# Fitting a helical minibinder to a TolC family protein

A long, exposed helix offers a binder no deep pocket to fill. On this target, a bacterial TolC family protein, small nonpolar side chains lie among charged and polar ones, so a binder has to cover scattered greasy patches while accommodating the groups between them. All structures here are computed, and each verdict on binding comes from a prediction about the interface, with nothing measured.

Target sequence: MVTPQGIENRLVALSKEVDESHQFLESAEYKYHTAKASYEIAIAQARLSFAGEKFRVQDVQDQALLICKDKYEALNVAEATVKAARANATRIRTQVDIARSIGTSVRASLEM

The starting minibinder has 79 residues and two helices: MSKAEKLFEELEEAWEKVNSEFEMLQKIIDKLEKSAEDGGGPGSFSKTFKLSKELYEILDEAEEQFEALKKLLEELDKL

Computed backbone of the complex, before any changes:
Amino acid sequence: MVTPQGIENRLVALSKEVDESHQFLESAEYKYHTAKASYEIAIAQARLSFAGEKFRVQDVQDQALLICKDKYEALNVAEATVKAARANATRIRTQVDIARSIGTSVRASLEM
Amino acid sequence: MSKAEKLFEELEEAWEKVNSEFEMLQKIIDKLEKSAEDGGGPGSFSKTFKLSKELYEILDEAEEQFEALKKLLEELDKL
């Protein structure tokens, strides 16, 4: 049975989740930008270690990626985490909208 | 059972399913973060690729559940 008090309890819990989701998203985005910057610096340094040599461009890129594989993996993990954090924030916002619409419908039903 | 009561039941079921998907998502994120912190161990690349694939699969499923939930919200707003 859906009640006005039950909807208010849900909205209070969702309000806490909104705050937590914003903190999670901000942390995930910070970690992503940090991992991206670390990777970009490392890959540039690795490519420069081949400077003055006669290598094909693709061979340099392949060797630089192998040198930086741990940072490349960390970047991929951070990117996946950001996508999940964004989806979670969207979920919570949608659930707030639904709880508000249910509350409106429940109040209208009680007055009829 | 009234039309509104049936719609509320459908909303509750969809709500719980979305919550379940995001609980699984959080568990996979925790495993991914732990794997990245541990780094370099035997099988770490295979484990990380598997977990990332699972994460994206659950994201796709969650998006489908979201669309279903949004359609139920549209029906509720018509009441």

Each mutant is made from the running best, initially the starting design. Edits are always to the binder, and target residues are marked as such.

## Helix 1 and its neighbours on helix 2

What happens when W15F is paired with L59Y? The pair is predicted to impair binding. Binder W15 lies against target R10, L14, Q95 and I98, while binder L59 meets target K83. The mutant cannot be placed reliably on the target, so its contacts are unknown, and neither edit can be singled out.

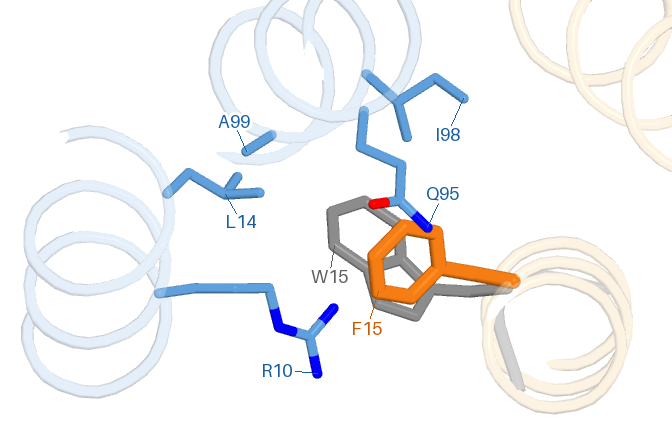
W15F is laid onto the earlier pose, with the old side chain gray, the new one orange, and target R10, L14, Q95 and I98 blue. Dashes in these pictures mark polar contacts in a single prediction; some don't hold up in repeat predictions, and the text doesn't count them.

How does E12Q fare? It is predicted to impair binding. Binder E12 forms a salt bridge with target R10, and the mutant has no dependable pose. Glutamine is about the size of glutamate but neutral, which points to the lost charge as the cause.

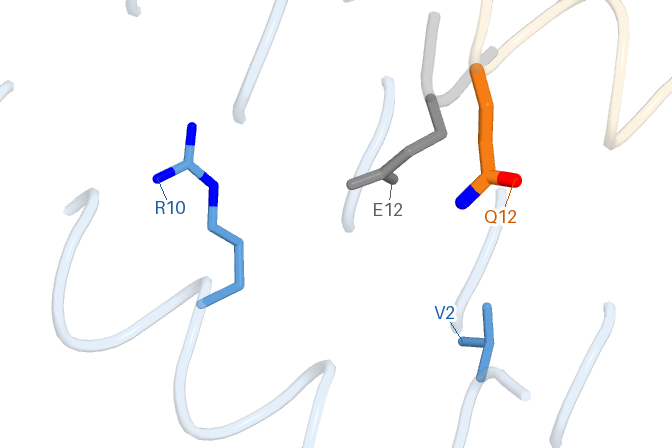
E12Q is shown with target V2 and R10.

What does I29V do? This edit is predicted to improve binding and enters the running best. Binder I29 touches target F24 and A84, whereas valine keeps only the former, and binder A36 gains contact with target V77. Removing a carbon may let the helix settle differently.

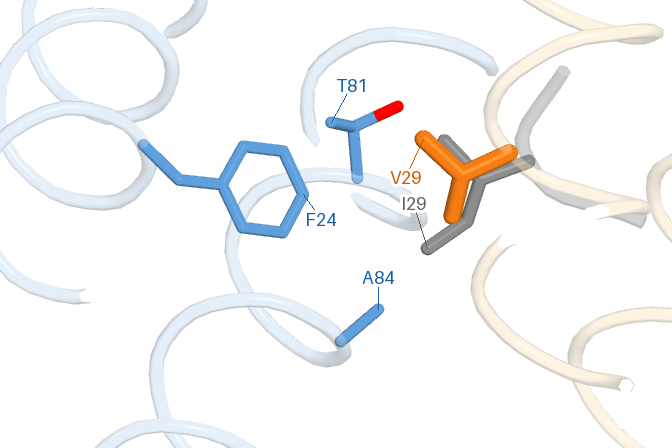
I29V appears beside target F24, T81 and A84.

How does L25Y compare with this running best? It is predicted to impair binding severely. Binder L25, on helix 1, rests on target A84, and the tyrosine mutant finds no convincing placement. Alanine allows helices to approach closely, so a large ring may lack room here.

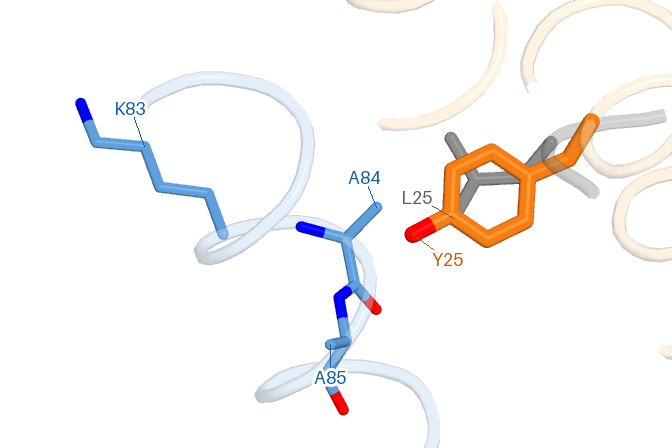
L25Y is overlaid on the earlier pose by target K83, A84 and A85.

What follows from L32F with F45M? Together they are predicted to impair binding greatly. On either side of the binder's connecting loop, L32 contacts target V77 and F45 contacts target E73. The mutant's position is uncertain, leaving open whether the added ring, the removed ring or both are responsible.

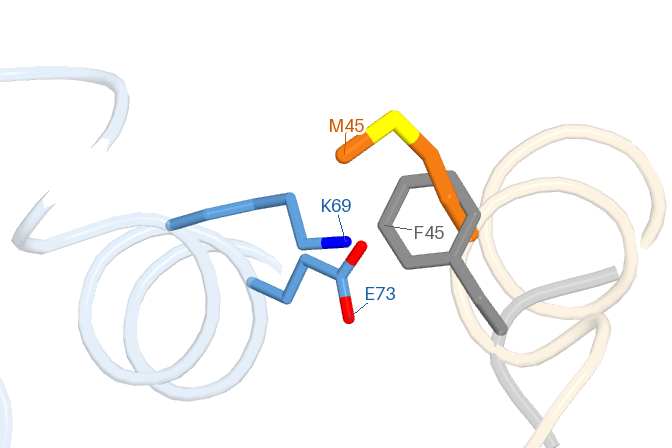
F45M is drawn with target K69 and E73.

And L25F? It too is predicted to impair binding severely, replacing leucine's fit against target A84 with no reliable arrangement. Phenylalanine lacks tyrosine's hydroxyl, so the shared bulky ring is the likelier problem.

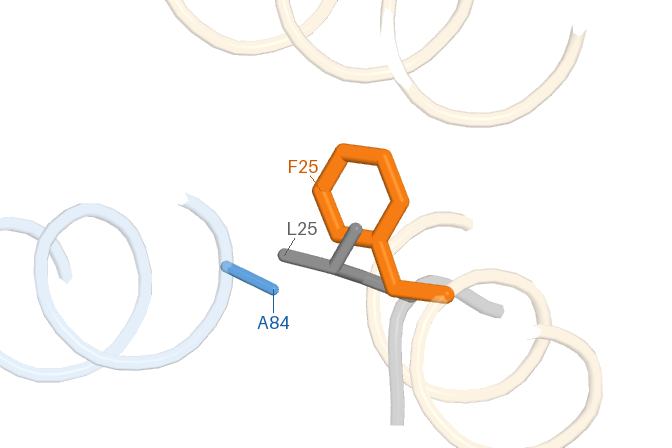
L25F is shown next to target A84.

## Around target I98 and R10

What is the effect of L69I? It is predicted to improve binding greatly and is carried forward with I29V. Binder L69, on helix 2, touches target I98, while isoleucine reaches target T94 as well. Elsewhere, binder L11, L73 and L76 gain contacts with target I98, D97 and S101, respectively. The side chain's size is unchanged, suggesting that a branch nearer the backbone seats this end of the binder more snugly.

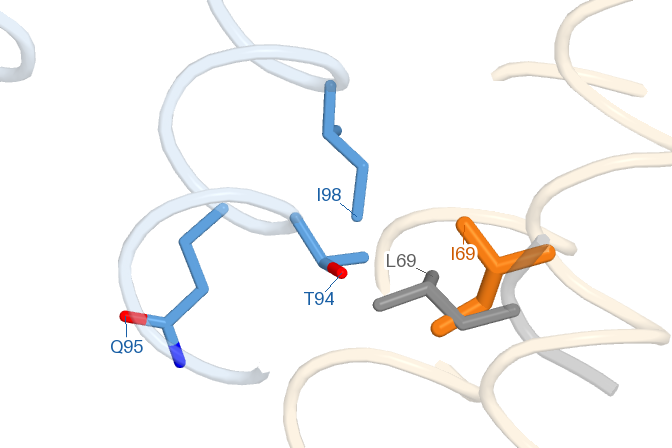
L69I appears with target T94, Q95 and I98.

What does E12Q do in this new setting? Here it is predicted to impair binding strongly. The salt bridge to target R10 disappears, and glutamine finds no lasting partner. Binder W15 leaves target R10 and picks up target R91 and T94, binder F8 loses target V106, and binder N19 loses a hydrogen bond to target R91. The charge pair may help align helix 1.

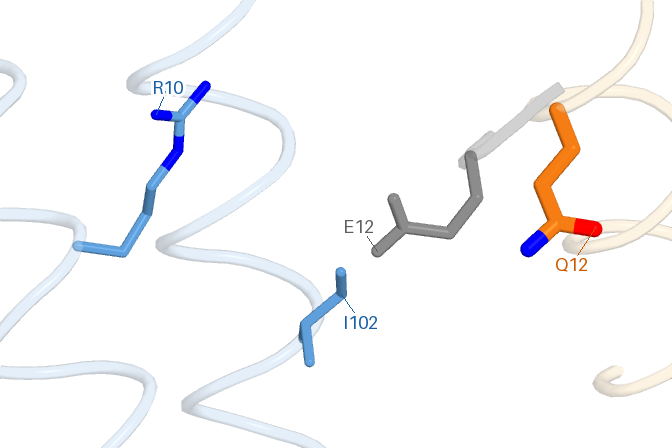
E12Q is drawn beside target R10 and I102.

How do W15H and F22T fare together? They are predicted to impair binding sharply. Binder W15 covers target R10, Q95 and I98, and binder F22 covers target A87, N88 and R91. No trustworthy pose emerges for the mutant. Both edits remove nonpolar surface, a plausible cost that cannot be divided between them.

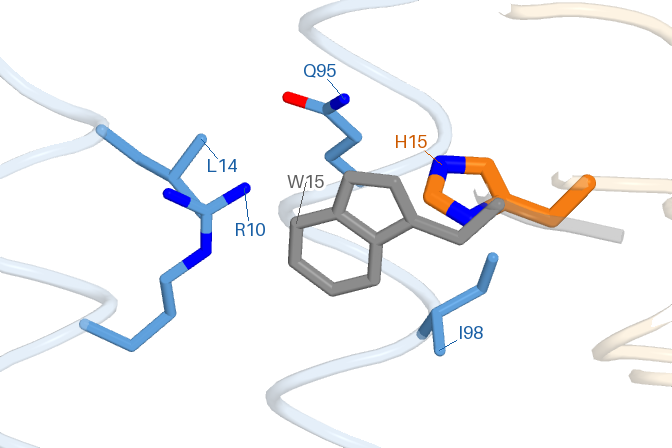
W15H is shown among target R10, L14, Q95 and I98.

## Along the two-helix face

What comes of L55D with F66I? The combination is predicted to impair binding greatly. On helix 2, binder L55 sits against target A80 and binder F66 against target T90 and R91. The mutant's placement is unresolved. Burying a carboxylate against alanine could be costly, as could losing the ring.

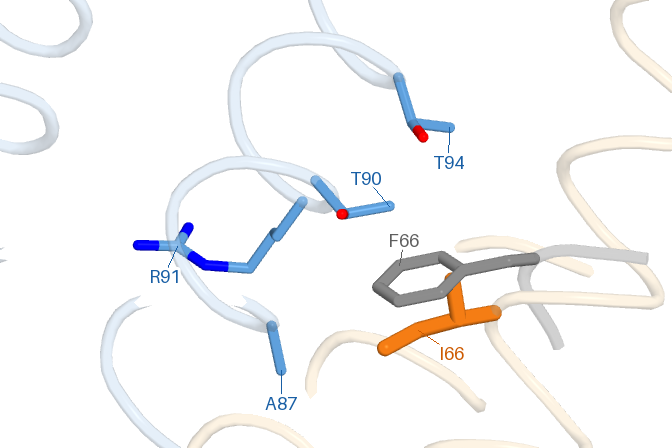
F66I is laid onto the earlier pose near target A87, T90, R91 and T94.

What about A4Y, near the start of helix 1? It is predicted to impair binding strongly. Alanine only grazes target S105, while tyrosine makes fuller contact with it. The contacts do not explain this outcome.

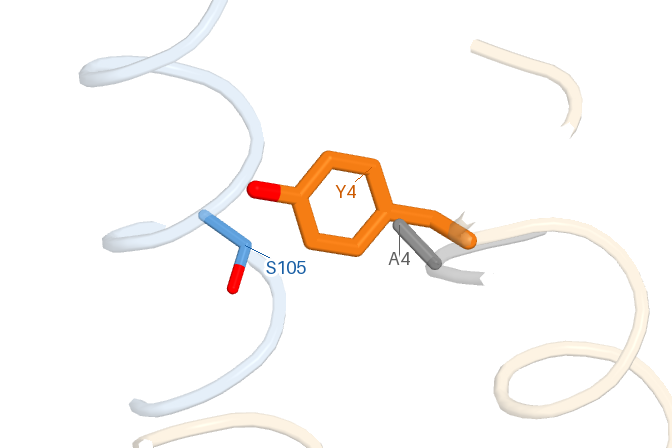
A4Y appears next to target S105.

How does I69V compare? It is predicted to impair binding severely. Binder I69 spans target T94 and I98, but the valine mutant has no well-defined pose. Valine keeps the branch near the backbone and loses a carbon, so reach appears to matter along with branching.

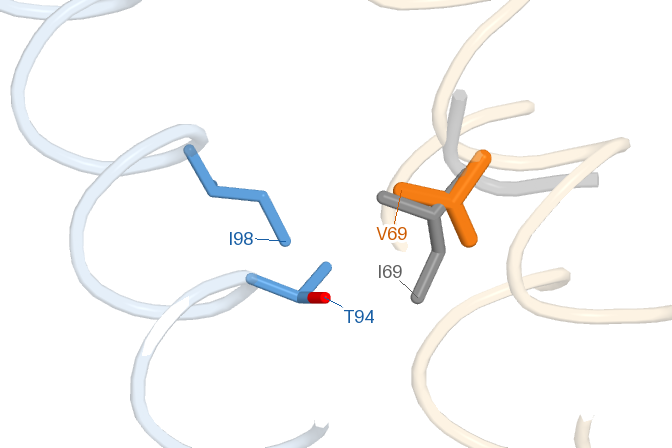
I69V is drawn with target T94 and I98.

What happens with N19E and L73M? The pair is predicted to impair binding greatly. Binder N19 hydrogen-bonds to target R91 and Q95; glutamate makes a salt bridge to the first and keeps the bond to the second. Methionine preserves leucine's contacts with target D97 and I98. However, binder F8, L11 and E12 lose their links to target V106, I98 and R10, respectively. These losses may outweigh the new charge pair, though neither edit is tested alone.

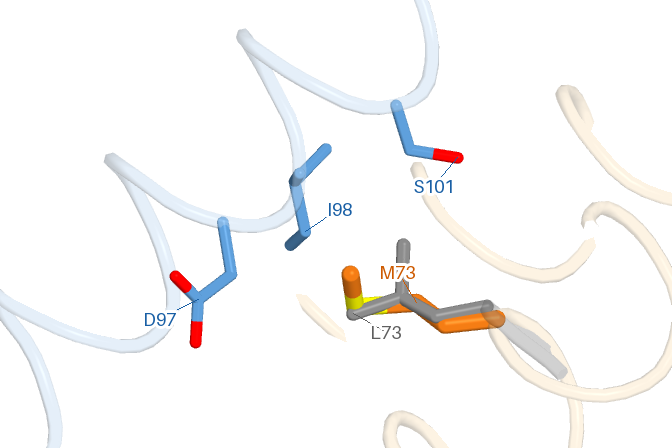
L73M is shown by target D97, I98 and S101.

What do F22I and L59Y do together? They are predicted to impair binding sharply. Binder position 22 keeps target A87 and R91 but loses N88, while position 59 adds target A87 to K83. Binder W15 gains target R91 and T94, and binder V29 gains target A80, yet binder F8 loses target I102, S105 and V106. Reshaping the middle of the interface may loosen its end.

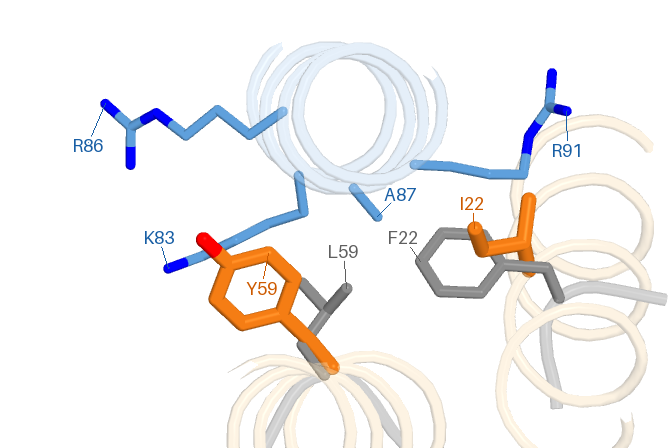
F22I and L59Y appear with target K83, R86, A87 and R91, the old binder laid onto the new pose.

How does F8L with F66W turn out? These edits are predicted to impair binding severely. Binder F8 lies across target I102, S105 and V106, and binder F66 meets target T90 and R91. With no credible pose for the mutant, lost coverage at one site cannot be distinguished from crowding at the other.

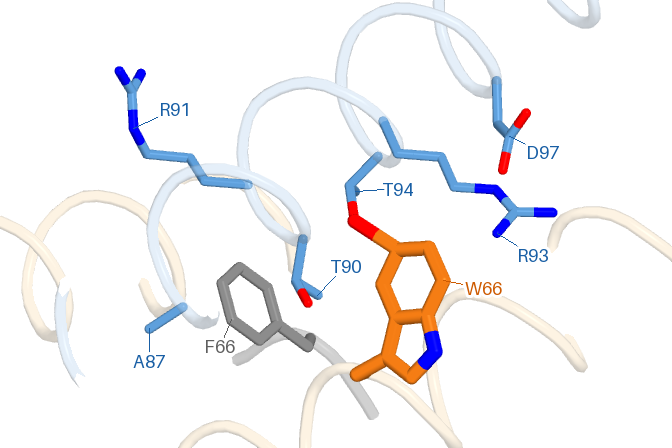
F66W is drawn among target A87, T90, R91, R93, T94 and D97.

## Helix 2 and the polar residues it faces

What does S44D change? It is predicted to leave binding about the same, and the running best keeps serine. Binder S44 hydrogen-bonds to target E73, whereas aspartate puts a negative charge near that glutamate. Water at this edge of the interface may soften the repulsion.

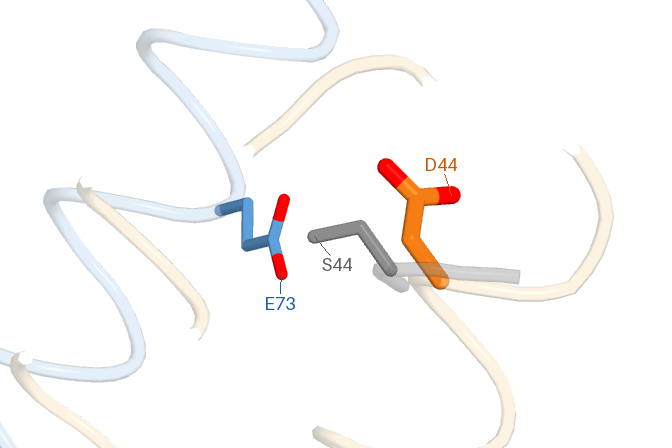
S44D is shown beside target E73.

What is the result of I69F? The edit is predicted to impair binding greatly. Isoleucine's contacts with target T94 and I98 give way to an uncertain placement. Taken with leucine and valine, the larger ring suggests a site selective for both size and shape.

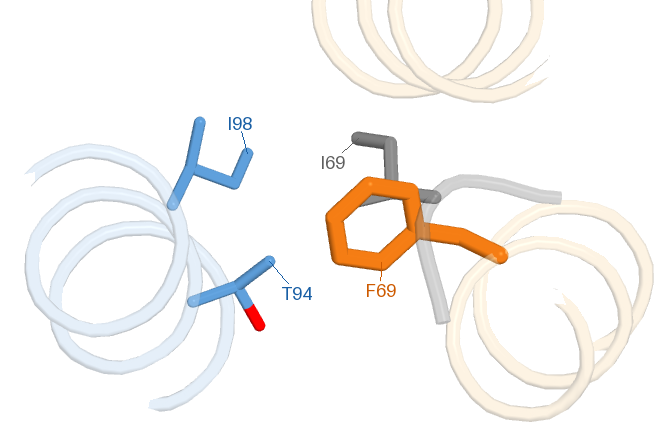
I69F appears with target T94 and I98.

How does F66L fare on its own? It is predicted to impair binding strongly. Leucine retains target T90 and R91 and adds T94. On the other helix, binder W15 trades target R10 for R91 and T94, binder E12 loses its salt bridge to target R10, and binder F8 loses target V106. Phenylalanine's particular shape may help set how the whole binder lies.

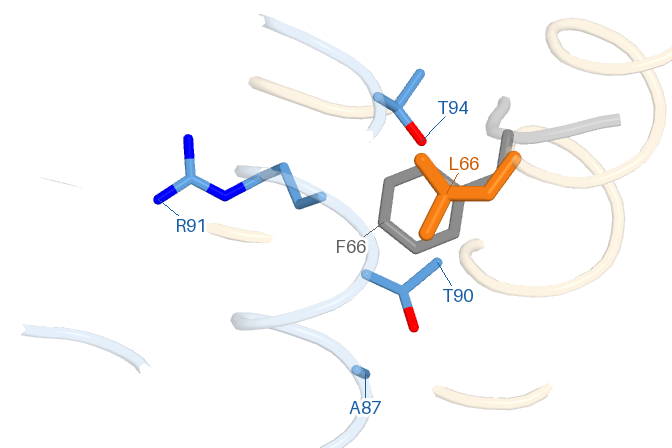
F66L is drawn near target A87, T90, R91 and T94.

What happens when W15E accompanies K70Y? The pair is predicted to improve binding, and both edits enter the running best. Binder W15 touches target R10, Q95 and I98. Glutamate gives up target I98, keeps Q95 and forms a salt bridge with R10, while binder E12 loses its own bridge to that arginine. Binder K70 has no consistent partner, but tyrosine lies against target T94 and D97 and hydrogen-bonds to the latter. The gain could come from the relocated charge pair, the new ring or both.

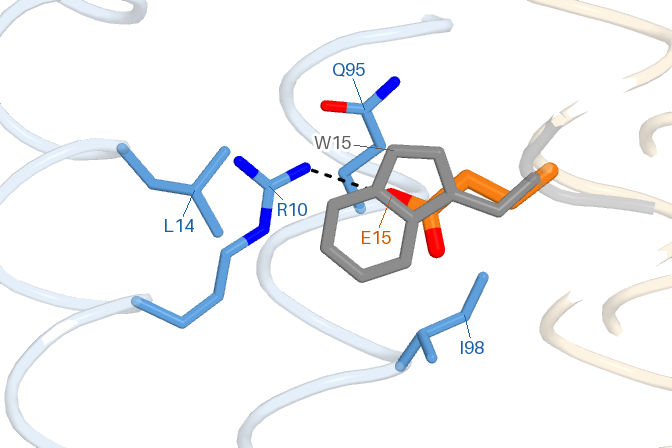
W15E is shown with target R10, L14, Q95 and I98.

## The whole interface

The best design overall carries W15E, I29V, L69I and K70Y. Together these edits are predicted to improve binding greatly over the start, and the interface is modelled with confidence.

Final sequence: MSKAEKLFEELEEAEEKVNSEFEMLQKIVDKLEKSAEDGGGPGSFSKTFKLSKELYEILDEAEEQFEAIYKLLEELDKL

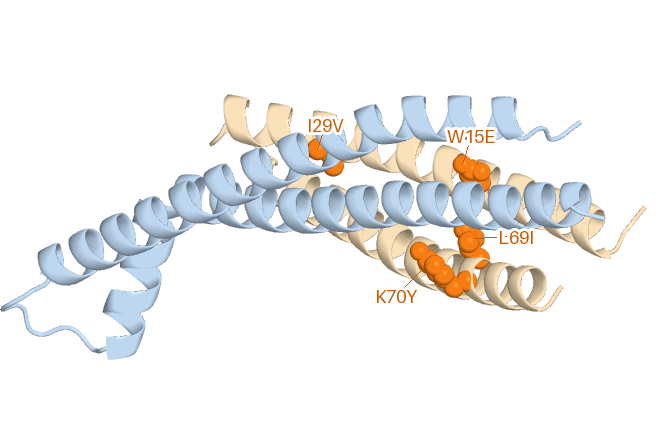
The whole final complex has the target in pale blue and the binder in pale orange, with side chains that differ from the start as orange spheres.

The predictions favor a long, closely fitted nonpolar strip. Binder position 69 prefers isoleucine against target T94 and I98 over leucine, valine or phenylalanine. Position 25 prefers leucine to the rings tried opposite target A84, position 29 prefers valine to isoleucine, and position 66 prefers phenylalanine to leucine at target T90 and R91. Binder F8 and F22 supply broad aromatic contacts, and binder L32, F45, L55, L59 and L73 extend the strip, although none of these is edited alone.

Along the strip, the predictions favor partners for the target's polar groups. These include a glutamate at binder position 12 or 15 for target R10, and binder N19 for target R91 and Q95. Binder Y70 suits target T94 and D97, with support only in combination with E15.

The edits to avoid are those that leave target R10 without an acidic partner, put a ring at binder position 25 or 69, or place tyrosine at position 4. An added local contact is no guarantee of better predicted binding, especially when binder F8 loses contacts at the end of the interface.